The binder, a nanobody, covers a mostly helical surface of a tail assembly chaperone, where hydrophobic side chains lie among acidic and amide groups. All structures and outcomes here are computed predictions, and none has been tested by experiment.

Target sequence: MAAASAKKNDATGTPTPVEFNGETYTVPPADDWDIDVLEAIDDQRITHALKALLGEGQYKTFRTHNRKVTALGDFMNAAQEAVKAGNS

Starting binder: EVQLVESGGGLVQPGGSLRLSCAASGFTFSLFWMHWVRQAPGKGLEWIGRISPLGNTDYAPSLKSLVTISRDNSKNTLYLQMNSLRAEDTATYYCVREKWMSIDLGGWHWGQGTTVTVSS

Co-folded model of the target and the binder:
Amino acid sequence: MAAASAKKNDATGTPTPVEFNGETYTVPPADDWDIDVLEAIDDQRITHALKALLGEGQYKTFRTHNRKVTALGDFMNAAQEAVKAGNS
Amino acid sequence: EVQLVESGGGLVQPGGSLRLSCAASGFTFSLFWMHWVRQAPGKGLEWIGRISPLGNTDYAPSLKSLVTISRDNSKNTLYLQMNSLRAEDTATYYCVREKWMSIDLGGWHWGQGTTVTVSS
């Protein structure tokens, strides 16, 4: 279960905040996710996908606060939900 | 809510072709591996194949030459093209979303299925 919440993306491409386990991270709008994220997902390398999505600094923070394997998948799911902002 | 709605099933003659569609909503379709699975009457589930976010596919060896999986991420739609259909291809066909780091099957989502009948 993710503890995330997020604001709906504006038309300007503003990064979307994702609250997860007491920290706030930012992710790009869905159309701006780096191809490295998709390549990592294709290769089923979730840690590489998360690092590419968050960048080095945010990934370091994530690793400090989230040591369980399940947090990786939970965060990625929260991020994809956040960039959809509850849209169908 | 995640929804997967299959369509395109029906009655088709042996040797024919059929394209199934799966309309996806409620999640960021472009980020997920998607699968096709079928179940013939009275049989177990048979995995057909999968397609990655970037379009890379893997197929069951026995079906590799007969099927093609594709996706259109701009339309949130998954496709299954089937050729040279035979009576043994009669089944209910399911669209399935794979969850990242799937540690239980509850994170995978299944459509309701569409039925294909291959008969003269």

Numbering runs sequentially along each chain, without an antibody scheme. Each candidate is compared with the parent sequence, meaning the best design so far.

Can the candidate with P53H and L54Q out-bind the parent sequence?

Result: No, it is predicted to fall far short. In the parent's CDR2, Pro53 rests on target Ile41, and Leu54 on target Leu38, Glu39 and Asp42. The candidate has no reliable binding pose. More polar side chains may suit this partly hydrophobic patch poorly, though the two changes cannot be separated.

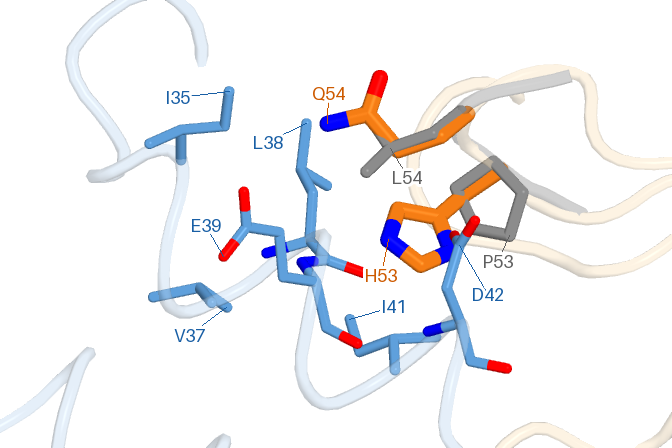
P53H and L54Q, laid onto the parent's pose near target Leu38, Ile41 and Asp42, with old side chains gray, new ones orange and target residues blue. The close-ups each come from a single predicted structure, whose polar contacts are dashed; the discussion ignores those that don't recur across predictions.

Give a verdict on L54F with M101F: tighter, looser, or the same binding?

Result: Much looser, by prediction. The parent's Leu54 lies along a target helix and its CDR3 Met101 touches target Ile46, but the candidate cannot be placed with confidence. Rigid rings may fit badly at either site.

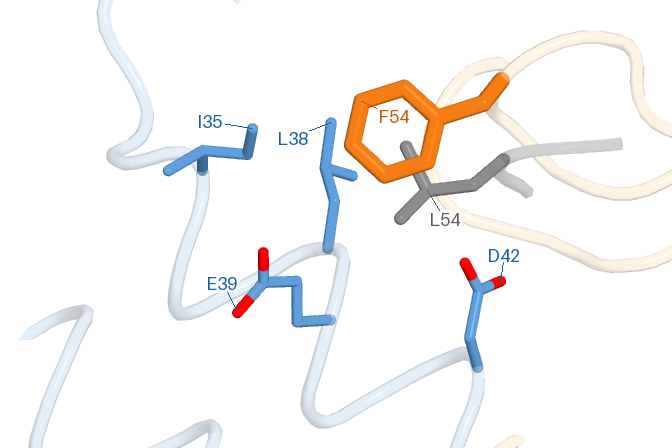
L54F beside target Leu38, Glu39 and Asp42.

Is S52Y likely to harm binding?

Result: Yes, harm is predicted. Ser52 in CDR2 sits against target Asp42 and hydrogen-bonds to it. Tyrosine yields no dependable pose, perhaps because its ring carries the hydroxyl too far out.

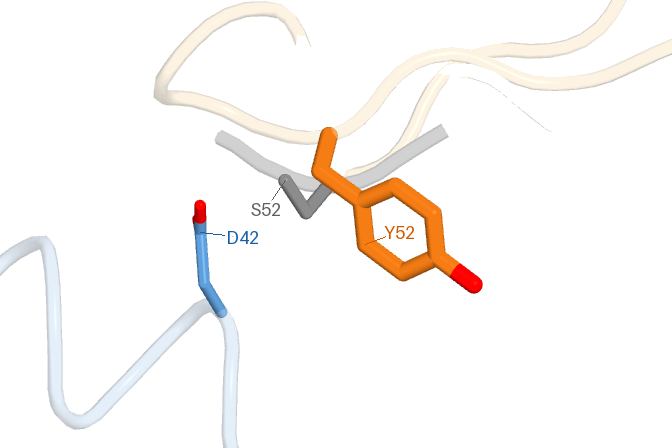
S52Y beside target Asp42.

Evaluate F32T with S52Y: better binder, worse binder, or equivalent?

Result: A far worse binder, as modelled, with no clear pose. Besides replacing the serine, it removes the CDR1 ring that leans on target Gln80. The drop exceeds that of S52Y alone, suggesting F32T adds a cost.

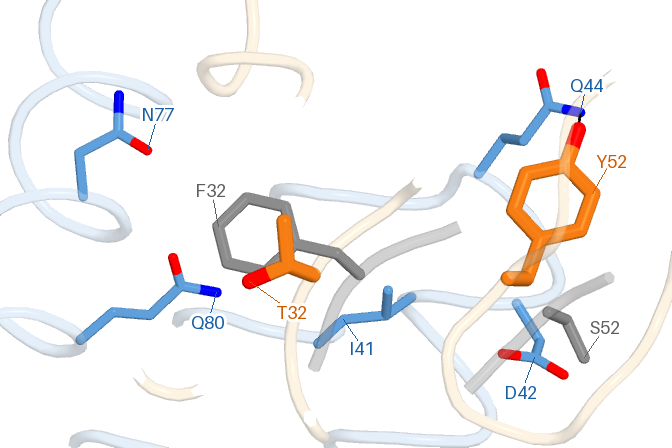
F32T and S52Y with target Asp42 and Gln80.

Is the S52N candidate going to bind the target worse?

Result: Yes, it is predicted to be far worse. Asparagine can donate hydrogen bonds, yet no trustworthy pose emerges. Together with S52Y, this suggests that the spot beside target Asp42 needs serine's small size.

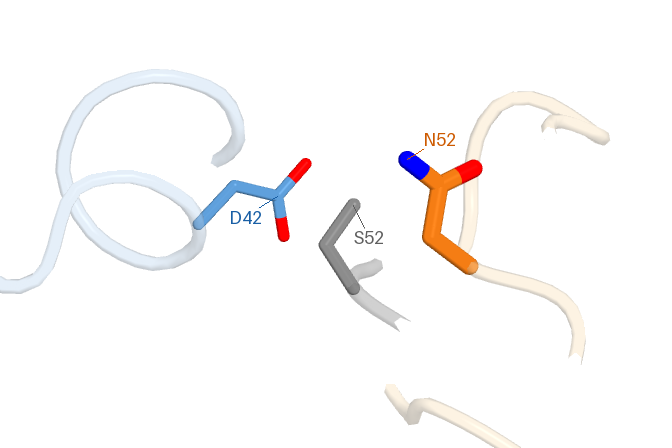
S52N beside target Asp42.

Can the W100F candidate out-bind the parent sequence?

Result: Yes, it is predicted to, and it becomes the parent sequence. Trp100 in CDR3 touches target Ile41, Met76, Asn77 and Gln80. Phe100 keeps Ile41 and Met76, reaches target Ile46, and hydrogen-bonds to Asn77 through its backbone.

Elsewhere, binder Arg97 gains a salt bridge to target Glu81. Binder Thr28 trades its hydrogen bonds with Gln80 for contact with target Ala30, while the backbone of binder Leu31 now bonds to Gln80. The smaller ring may let the loops settle differently.

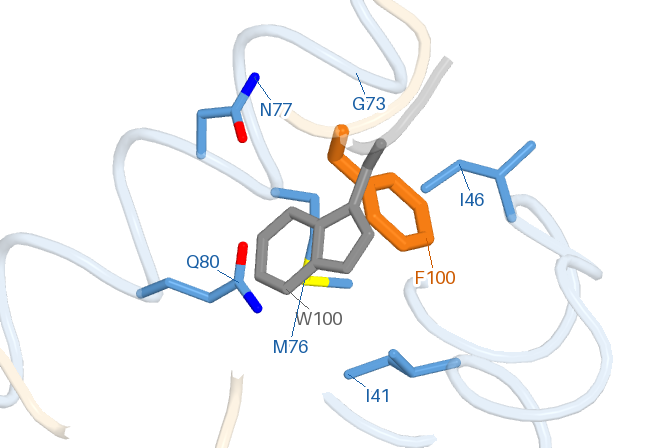
W100F among target Ile41, Ile46, Met76 and Asn77.

Give a verdict on L31G with M101I: tighter, looser, or the same?

Result: Much looser, the prediction says. In the parent, Leu31 meets target Trp33, and Met101 meets target Ile46 and Gly73. The candidate's placement is uncertain. Losing the leucine side chain, shortening and branching the methionine, or both could be responsible.

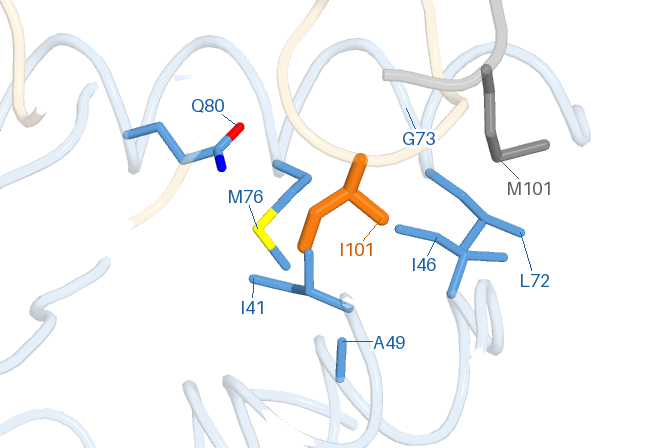
M101I, laid onto the parent's pose near target Ile46, Leu72 and Gly73.

Is K99L likely to harm binding?

Result: Yes, it is expected to. Lys99 in CDR3 lies against target Asn77, which leucine only grazes, and binder Leu31 loses its backbone bond to target Gln80. Binder Trp33 gains contact with target Gln44, but lysine's long, flexible chain appears to suit this polar site better.

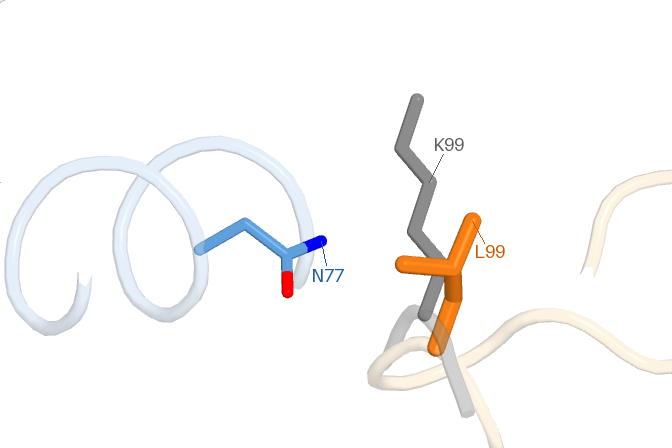
K99L beside target Asn77.

Evaluate M101K: better, worse, or equivalent?

Result: A worse binder, by prediction. Binder Met101 contacts target Ile46 and Gly73, whereas lysine leaves both and merely brushes target Gln44. A charged tip is probably unwelcome on this nonpolar patch.

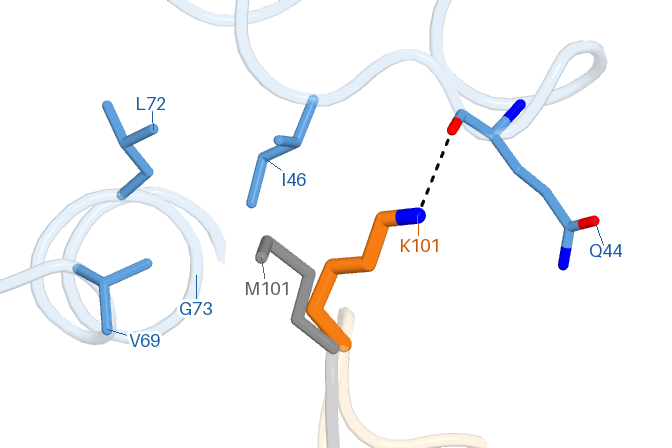
M101K near target Gln44, Ile46 and Gly73.

Is a candidate with L31G alone going to bind worse?

Result: Yes, the modelled binding is worse. Glycine keeps the backbone bond to target Gln80 but has no side chain to lay against target Trp33. Binder Thr28 picks up that ring instead, and binder Lys99 leaves target Asn77. The leucine's hydrophobic contact seems useful, and the steeper fall with M101I suggests that change also hurts.

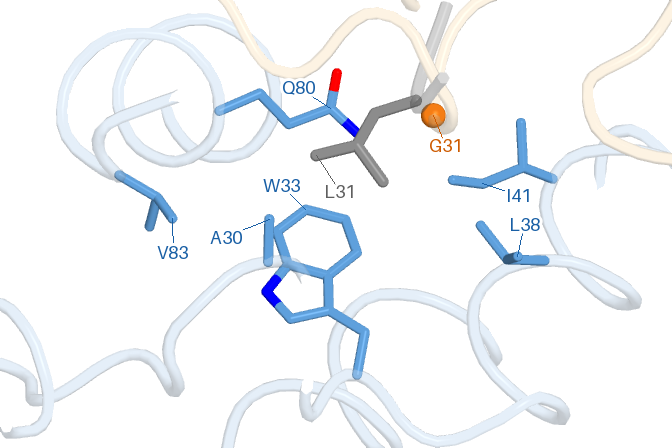
L31G near target Ala30, Trp33 and Gln80.

Can the F32Q candidate out-bind the parent sequence?

Result: No, its predicted binding falls short. Glutamine still touches target Gln80, but hydrogen bonding to that residue shifts from binder Leu31 back to Thr28, and binder Ser52 sits less snugly on target Asp42. The phenyl ring may help position CDR1.

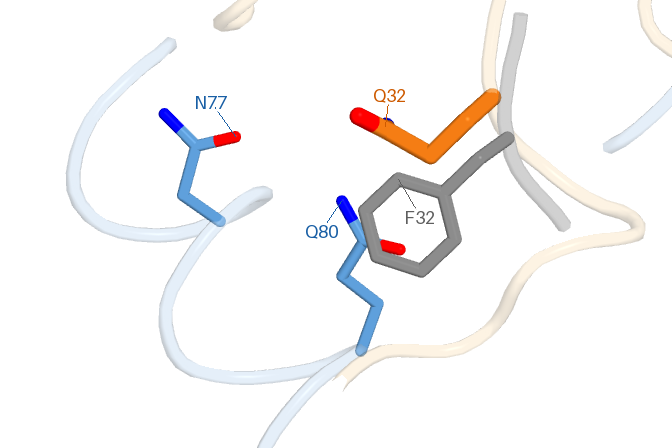
F32Q beside target Asn77 and Gln80.

Give a verdict on R97Y with K99Y: tighter, looser, or the same?

Result: Much looser, as computed. Binder Arg97's salt bridge to target Glu81 disappears, and Tyr97 finds no lasting partner. Binder position 99 moves from target Asn77 to Glu81. Losing positive charge near this acid is a plausible cause, though neither change is isolated.

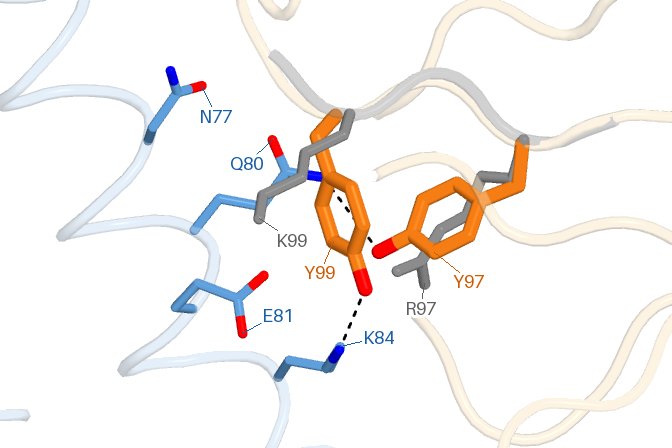
R97Y and K99Y near target Asn77 and Glu81, with the parent laid onto the candidate's pose.

Is S52N likely to be harmful now that the parent carries Phe100?

Result: Yes, it is predicted to be very harmful. Serine's hydrogen bond to target Asp42 again gives way to an unresolved pose, so the preference holds with either ring at binder position 100.

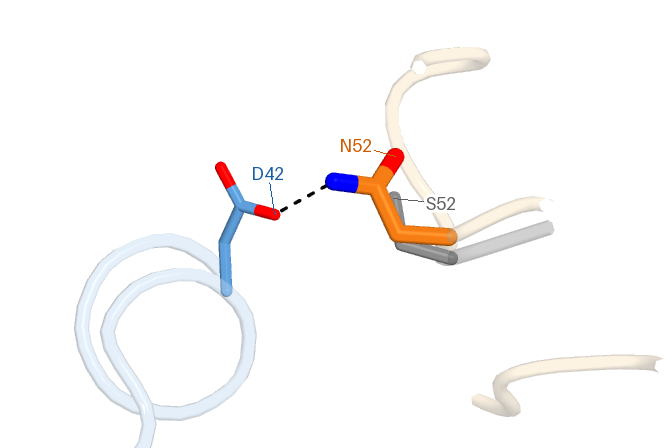
S52N next to target Asp42.

Evaluate F32Y with F100W: better, worse, or equivalent?

Result: Far worse in predicted binding. The parent's Phe32 meets target Gln80, and its Phe100 meets target Ile41, Ile46 and Met76. The candidate has no convincing pose. Since the starting binder docks with Trp100, suspicion falls on the added hydroxyl at position 32.

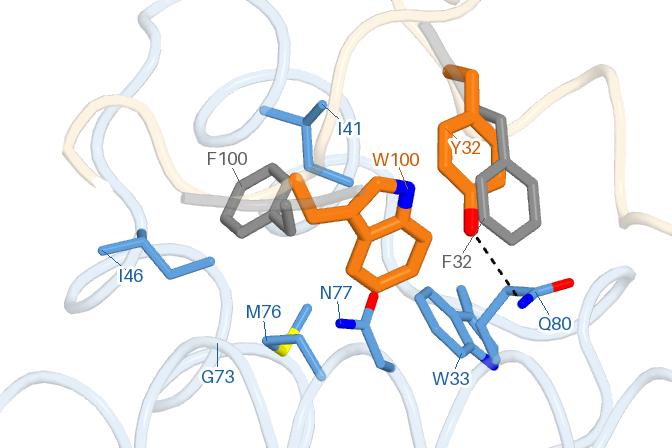
F32Y and F100W near target Ile41, Met76 and Gln80.

Is the candidate with P53E and E98A going to bind worse?

Result: Yes, far worse binding is expected, and no pose is reliable. In the parent, Pro53 rests on target Ile41, while Glu98 hardly reaches target Gln44. The new glutamate may be repelled by target Glu39 and Asp42, but E98A could contribute too.

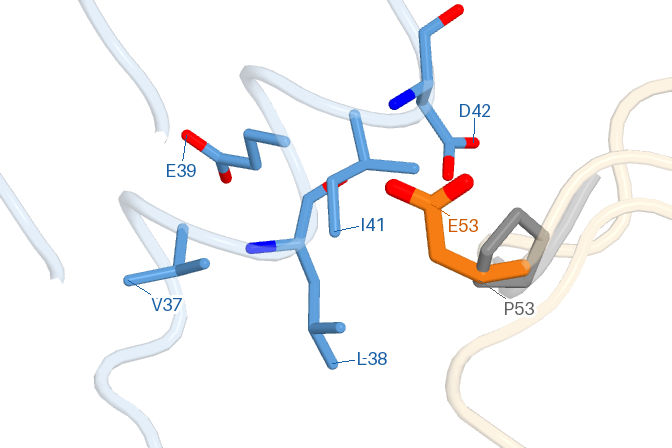
P53E, laid onto the parent's pose near target Glu39, Ile41 and Asp42.

Can the L31W candidate out-bind the parent sequence?

Result: No, it is computed to fall short. Tryptophan keeps target Trp33 and adds target Val37 and Leu38, but the backbone bond to target Gln80 and binder Arg97's salt bridge both vanish. The extra bulk seems to cost more in polar contacts than it returns in packing.

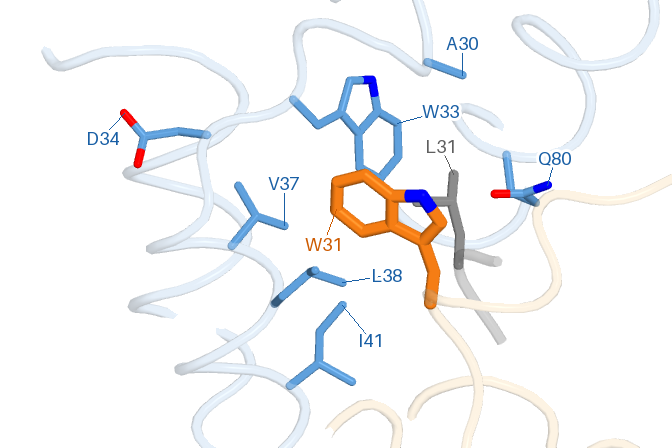
L31W near target Trp33, Val37, Leu38 and Gln80.

Give a verdict on F27W with F100W: tighter, looser, or the same?

Result: Tighter, by prediction, and both changes enter the parent sequence. Binder Trp100 keeps phenylalanine's contacts, adds packing against target Gln44, Gly73 and Asn77, and hydrogen-bonds to target Gln80. Binder Arg50 and Glu98 gain hydrogen bonds to Gln44.

In CDR1, Phe27 only skims target Lys84, and Trp27 makes no persistent target contact. Because F100W restores the starting residue, Trp27 may act indirectly, perhaps by shaping the loops. Its own contacts do not explain the gain.

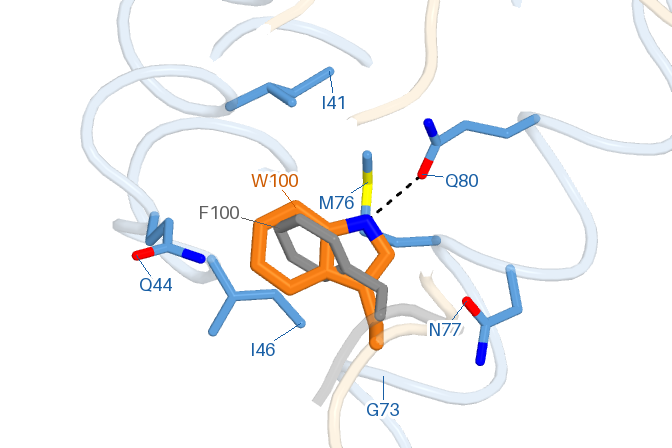
F100W among target Ile41, Gln44, Ile46, Met76 and Gln80.

Are F32N and R50T together likely to harm binding?

Result: Yes, severe harm is predicted. Binder Asn32 replaces ring packing on target Gln80 with a hydrogen bond, while Thr50 loses arginine's bond to target Gln44. The binder also loses the hydrogen bonds from Leu31 and Glu98, and Lys99's contact with target Asn77. Either shorter side chain could be unsettling this network.

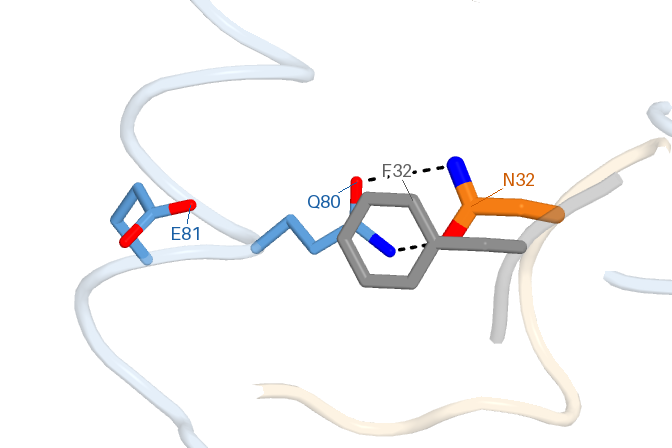
F32N beside target Gln80 and Glu81.

The best design overall is: EVQLVESGGGLVQPGGSLRLSCAASGWTFSLFWMHWVRQAPGKGLEWIGRISPLGNTDYAPSLKSLVTISRDNSKNTLYLQMNSLRAEDTATYYCVREKWMSIDLGGWHWGQGTTVTVSS

It differs from the start only by F27W, yet is predicted to bind far better, with moderate confidence in the modelled interface.

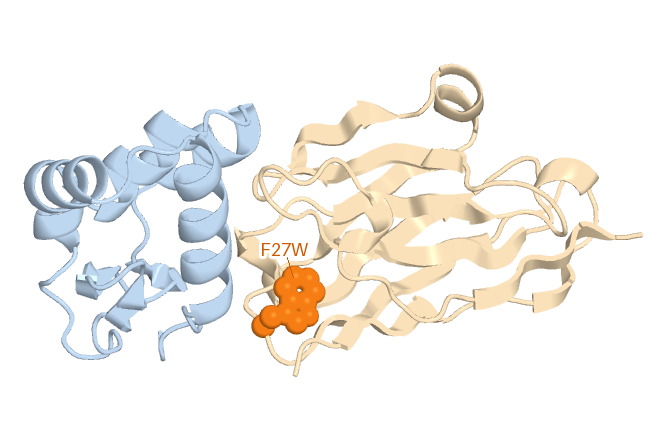
The final complex, with the target pale blue, the binder pale orange and the F27W side chain as orange spheres.

The predictions favor a binder that covers target Ile41, Ile46 and Met76 with an aromatic residue at position 100, beside a flexible, nonpolar Met101. Phenylalanine is preferred at 100 in the starting background, but the best combination pairs Trp100 with Trp27. Around target Asp42, they favor a small hydrogen-bonding Ser52, with Pro53 and Leu54 against the helix. Binder Trp33 and Asn56 also hydrogen-bond in this region, though neither is varied.

In CDR1, a medium-sized hydrophobic Leu31 suits target Trp33, and Phe32's plain ring suits target Gln80. Long, charged binder side chains complete the interface: Arg97 at target Glu81, Lys99 at target Asn77, and Arg50 and Glu98 at target Gln44. The predictions argue against enlarging binder position 52, putting lysine at 101, making 32 polar, or trading these polar contacts for extra bulk.